The binder covers an exposed β-strand on a peptidase from Actinomycetes, together with the helices on either side and the long loop that follows the strand. This surface offers backbone groups for hydrogen bonding, nonpolar patches and a scattering of charges.

The target sequence: MATRAEAFDDLVADTAQRFRGVLGKRWAGIEFAVEDVPPSDPAGWEDAVPLARLWPAQGPLPARIVVYRRPIETIVRGGDHVELVHEVMVEQVALLLGVDPDEVDPDRR

The starting minibinder, 68 residues long: SERKLNIPGLNLYREDKAEPEEVERFEHALIDQEARYAKKNGVSDAELEAFKAEQYAYLEEIRREAAQ

A model of the two together, with the target as the first chain:
Amino acid sequence: MATRAEAFDDLVADTAQRFRGVLGKRWAGIEFAVEDVPPSDPAGWEDAVPLARLWPAQGPLPARIVVYRRPIETIVRGGDHVELVHEVMVEQVALLLGVDPDEVDPDRR
Amino acid sequence: SERKLNIPGLNLYREDKAEPEEVERFEHALIDQEARYAKKNGVSDAELEAFKAEQYAYLEEIRREAAQ
């Protein structure tokens, strides 16, 4: 039986793979990550706790899309995570590529 | 700590580096933020109480799992 964290990680993995086609050659150079808790930044949380974050490629460092489990789980209140994880990752991939989210969402292309 | 999920062709990592004190502070801040947001959007007092109870129960689960 998978833990909640393991199930969440599997969902992120399944979701990430759906972007392979649109990412094309960039796919191999992108790191995805799951963290339970976003970095401590009390001032930065005044507006909203982040659900995901993009770290653009910088020099030798690959681009990195991080998904935050605890904020997402709290928003869905024990409901189904699938749609929200999809939406947050679409936003990060679109930001990475500099395009409209509708252009990267496998369900809307 | 950092763990790579062993999925062919996918670079996916799990990184859990927050200290217990940071986790606790974050979880309380998150509960407070979502409660304020829900109240602003007209969620009833009964629903808010249920939400808080659920979140605090989940915090206890997390603490129990971490102790193992």

Every structure and binding effect described here is predicted by computation, not measured. Each round compares a variant with the best design so far, the incumbent.

What does E61D do in the second helix of the starting binder, which has no reliable placement and so no contacts to read? Computed binding goes up, and the variant becomes the incumbent. Asp61 forms a salt bridge with target Arg4, perhaps because the shorter acid holds its charge in a more suitable spot.

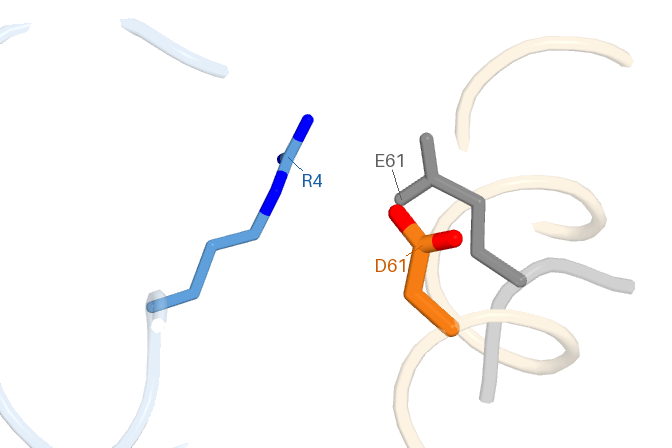
E61D is shown near target Arg4, with the old side chain gray, the new one orange and the target residue blue. Dashes in these pictures mark polar contacts in a single prediction; some don't hold up in repeat predictions, and the text doesn't count them.

How does N11P fare in the binder's second strand, where Asn11 hydrogen-bonds to the backbone of target Ala28, rests against Glu31 and pairs backbones with Phe32? It ranks far worse, and the binder can no longer be placed with confidence. Proline lacks a backbone NH and probably disrupts the strand pairing.

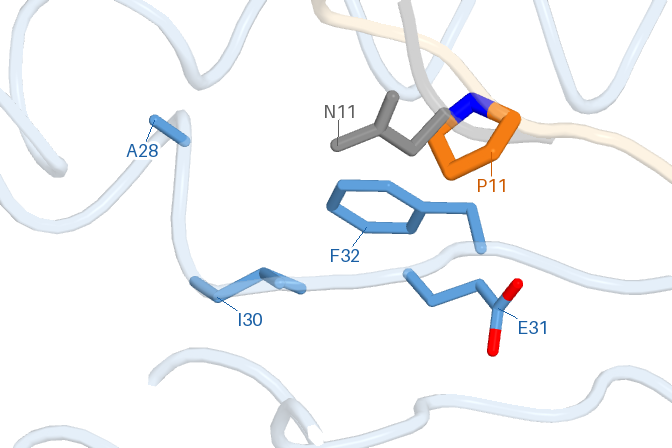
N11P appears with target Ala28, Ile30, Glu31 and Phe32.

What about E34Y in the first helix, where Glu34 only grazes target Thr74? The ranking is about the same, so the incumbent stays. Tyr34 finds no lasting partner, and the loss of contacts from binder Leu5 to target Asp9 and binder Leu30 to target Val49 has little apparent cost.

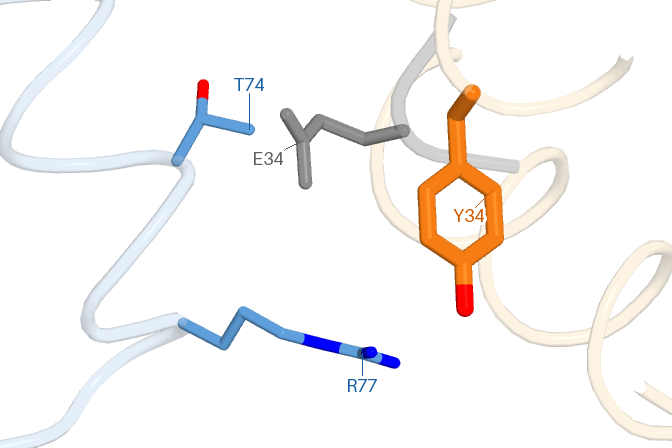
E34Y is drawn with target Thr74 and Arg77.

Next door, Gln33 leans on target Trp45, so what follows from Q33H? Computed binding hardly moves, and the substitution is set aside. Histidine also lies against Trp45, suggesting that either side chain can supply this contact.

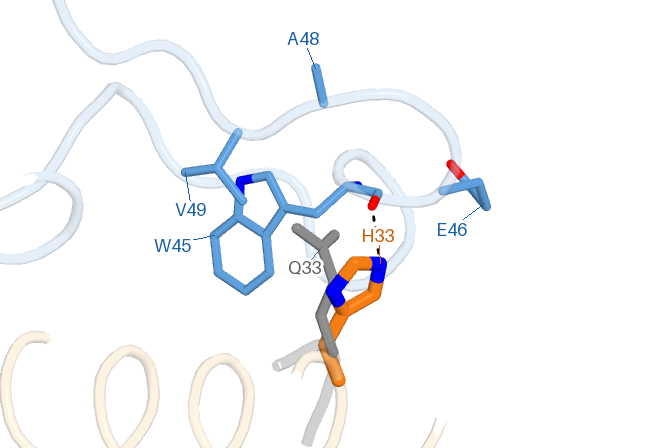
Q33H is shown with target Trp45, Glu46, Ala48 and Val49.

Does Q55N matter in the second helix, where Gln55 just brushes target Thr74? It ranks worse, and the binder's placement becomes uncertain. So faint an original contact does not explain the drop.

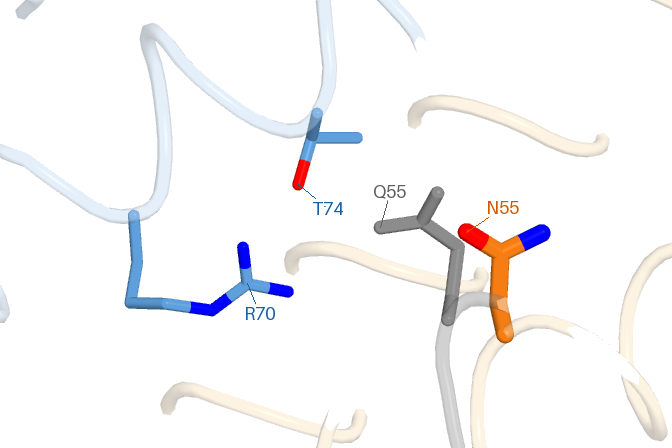
Q55N is laid onto the earlier design's pose near target Arg70 and Thr74.

What happens with L12K, at a strand leucine nestled against target Ala13, Phe32 and Ala33? The calculation strongly disfavors it and yields no dependable binding arrangement. The likely trouble is placing a charge in a nonpolar patch.

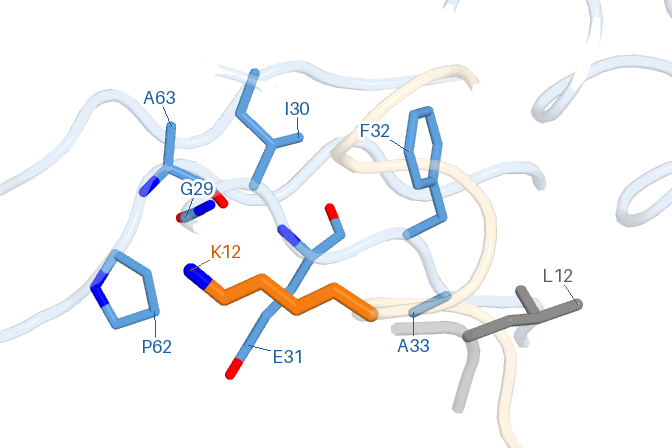
L12K is laid onto the earlier design's pose, with target residues including Glu31, Phe32 and Ala33.

And E22A, at a first-helix glutamate with no consistent target contact? It ranks about level and is not kept. Ala22 is equally unengaged, which may be why little changes despite some shifted contacts elsewhere.

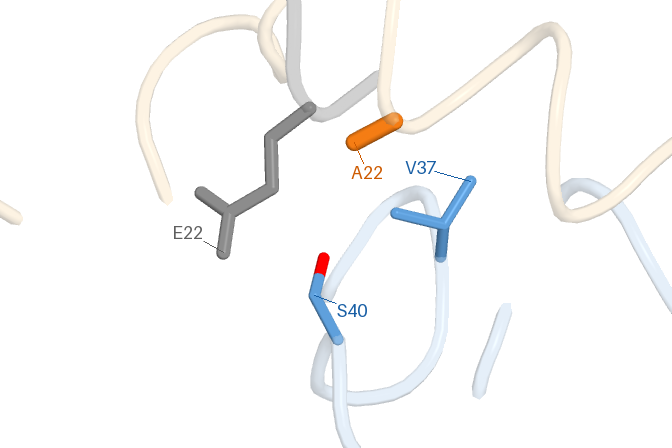
E22A appears with target Val37 and Ser40.

How does the calculation treat L30M, where the first helix's Leu30 meets target Val49, Pro71 and Thr74? It favors the variant, which becomes the incumbent. Met30 keeps Val49 and Thr74, while binder Gln33 gains contact with target Ala48 and a hydrogen bond to the Val49 backbone. Some other contacts lapse, but flexible methionine may let the helix settle more comfortably.

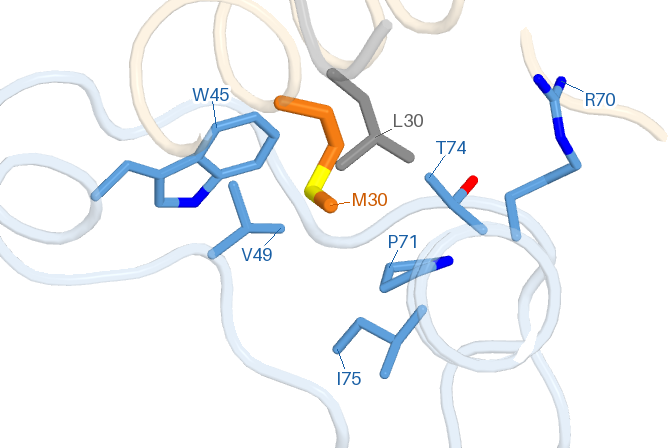
L30M is shown among target Trp45, Val49, Arg70, Pro71, Thr74 and Ile75.

What does N11R do, now that Asn11 bonds to the backbones of target Ala28, Ile30 and Phe32 and touches Glu31? Computed binding goes down. Arg11 retains the Ala28 and Phe32 bonds but loses Ile30 and Glu31, and the salt bridge from binder Glu2 to target Arg64 disappears. Compact asparagine seems to fit this strand edge better, and new contacts elsewhere do not compensate.

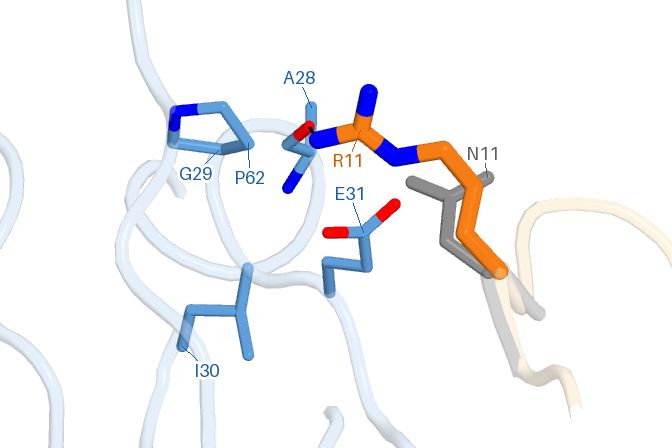
N11R is drawn with target Ala28, Gly29, Ile30, Glu31 and Pro62.

What comes of G9Y+F26W, when the loop's Gly9 makes a backbone hydrogen bond to target Trp27 and the first helix's Phe26 sits among target Val37, Trp45, Val49, Arg70 and Pro71? The pair ranks far worse, leaving no trustworthy model of the complex. Added bulk could be responsible at either site, and this round cannot separate them.

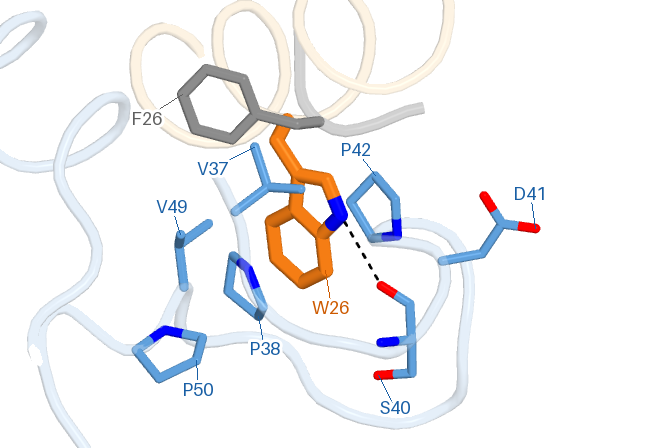
The F26W substitution is shown with target residues including Val37, Pro38, Ser40 and Val49.

Does A18P make a difference at a loop alanine that only skims target Val37? Computed binding is essentially unchanged, and the incumbent stands. Pro18 rests against target Asp36 and Val37, but that extra contact apparently adds little alone.

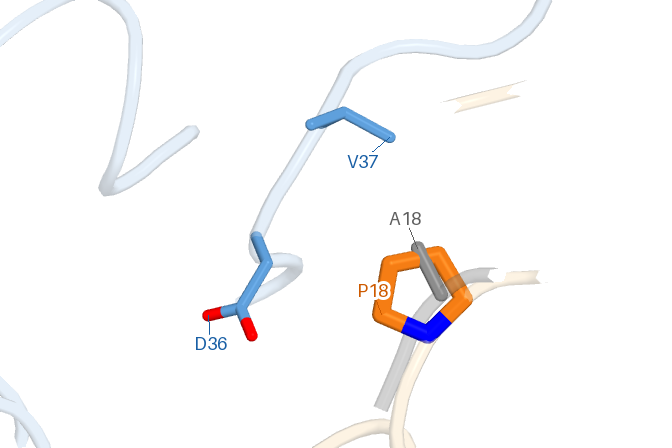
A18P appears beside target Asp36 and Val37.

How about F26Y, adding a hydroxyl to the ring surrounded by target Val37, Trp45, Val49, Arg70 and Pro71? The calculation disfavors it. Tyr26 hydrogen-bonds to the backbone of target Ser40 but keeps only Val37 of its former neighbors. The polar bond probably fails to repay the lost packing.

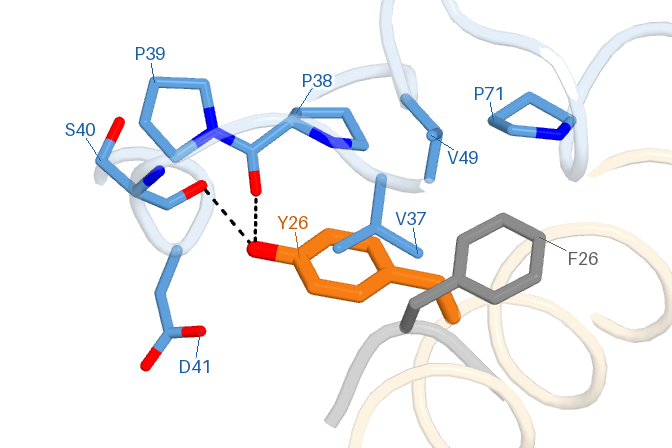
F26Y is drawn with target residues including Val37, Ser40, Val49 and Pro71.

Where does E15A+A18P land, given that the strand's Glu15 pairs backbones with target Val34 and lies against Glu35, while Ala18 lightly touches target Val37? It ranks better, and both substitutions enter the incumbent. Ala15 preserves the pairing and the Glu35 contact without setting two negative charges together, and Pro18 again meets target Asp36 and Val37. Since A18P alone was neutral, relief of repulsion is the likely cause, though the substitutions may cooperate.

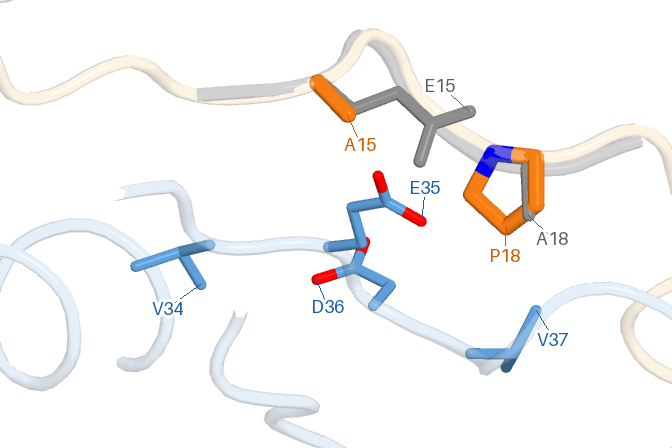
E15A+A18P is shown along target Val34, Glu35, Asp36 and Val37.

What is the effect of E27V in the first helix, where Glu27 forms a salt bridge with target Arg70? Computed binding goes up sharply, making this the incumbent. Val27 has no persistent target contact, but binder Glu54 takes over the bridge to Arg70, while binder Phe26 reaches target Pro38 and binder Phe51 reaches target Thr74. The benefit seems indirect, with both helices perhaps seating better once Arg70 changes partners.

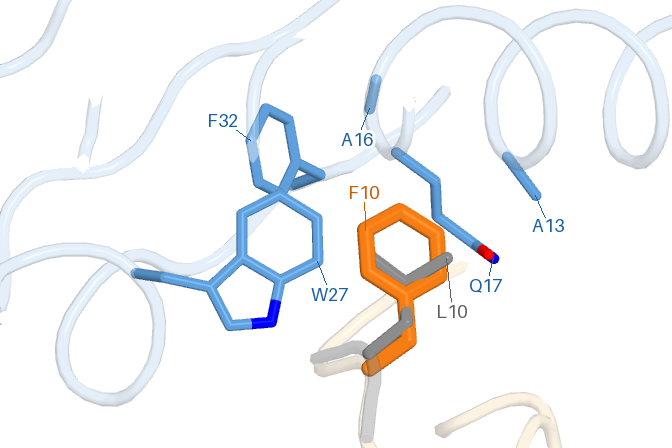
L10F is shown with target Ala13, Ala16, Gln17, Trp27 and Phe32.

That valine round is preceded by one on the E15A+A18P incumbent: how does L10F fare, at a loop leucine touching target Ala13, Trp27 and Phe32? It ranks worse and is not kept. Phe10 retains those neighbors and adds target Ala16 and Gln17, so the contacts do not explain the decline, although the larger ring may strain the fit.

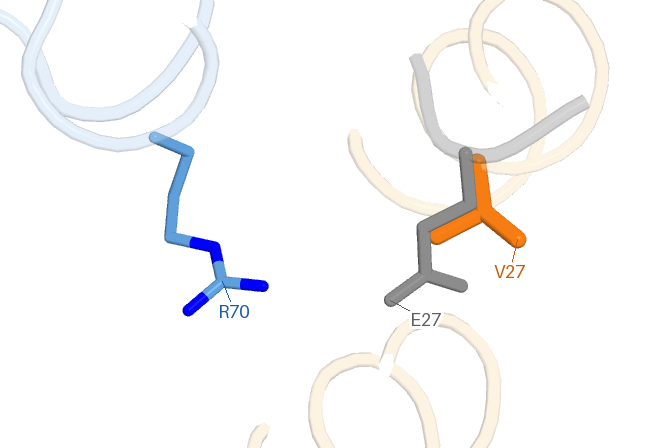
E27V appears with target Arg70.

What does F26W do alone in the E27V incumbent, where Phe26 contacts target Val37, Pro38, Val49, Arg70 and Pro71? It ranks far worse. Trp26 trades Val49 for target Trp45, while binder Glu54 loses its bridge to Arg70 and binder Leu5 leaves target Asp9. As with tyrosine, a larger side chain appears to fit this pocket poorly.

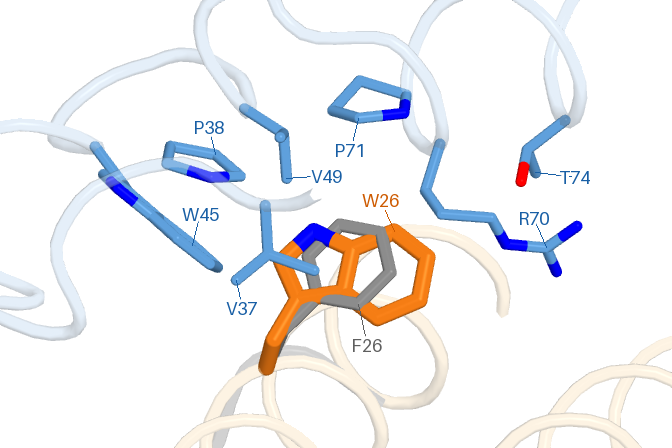
F26W is drawn among target Val37, Pro38, Trp45, Val49, Arg70, Pro71 and Thr74.

The best design of the series carries E15A+A18P+E27V+L30M+E61D. It ranks far better than the start and has a confidently predicted interface.

Its sequence: SERKLNIPGLNLYRADKPEPEEVERFVHAMIDQEARYAKKNGVSDAELEAFKAEQYAYLEDIRREAAQ

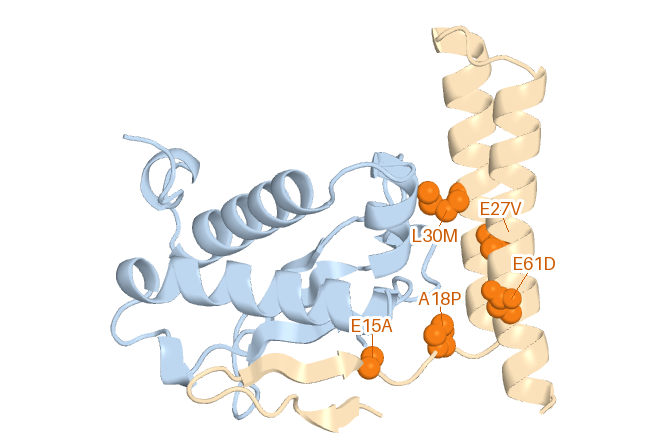
The whole final complex shows the target in pale blue and the binder in pale orange, with side chains that differ from the start as orange spheres.

The predictions favor a binder that pairs a strand with target Phe32 and Val34 through the backbones of binder positions 11, 13 and 15. Along that stretch they prefer leucines at 10 and 12 for the nonpolar patch around target Ala13 and Phe32, asparagine at 11, and a small, uncharged residue at 15 beside target Glu35. On the first helix they favor phenylalanine at 26 and methionine at 30 against the patch around target Val49, with valine rather than glutamate at 27.

Modelled salt bridges surround this core, joining binder Glu2 to target Arg64, Arg14 to target Asp9 and Asp36, Glu34 to target Arg77, and Glu54 to target Arg70. Aspartate is preferred at binder position 61, though its early bridge is not among the final contacts, and positions 22, 33 and 34 tolerate the substitutions tried. The predictions argue against proline or arginine at 11, lysine at 12, asparagine at 55, and larger side chains at 10 or 26, even when they offer new contacts.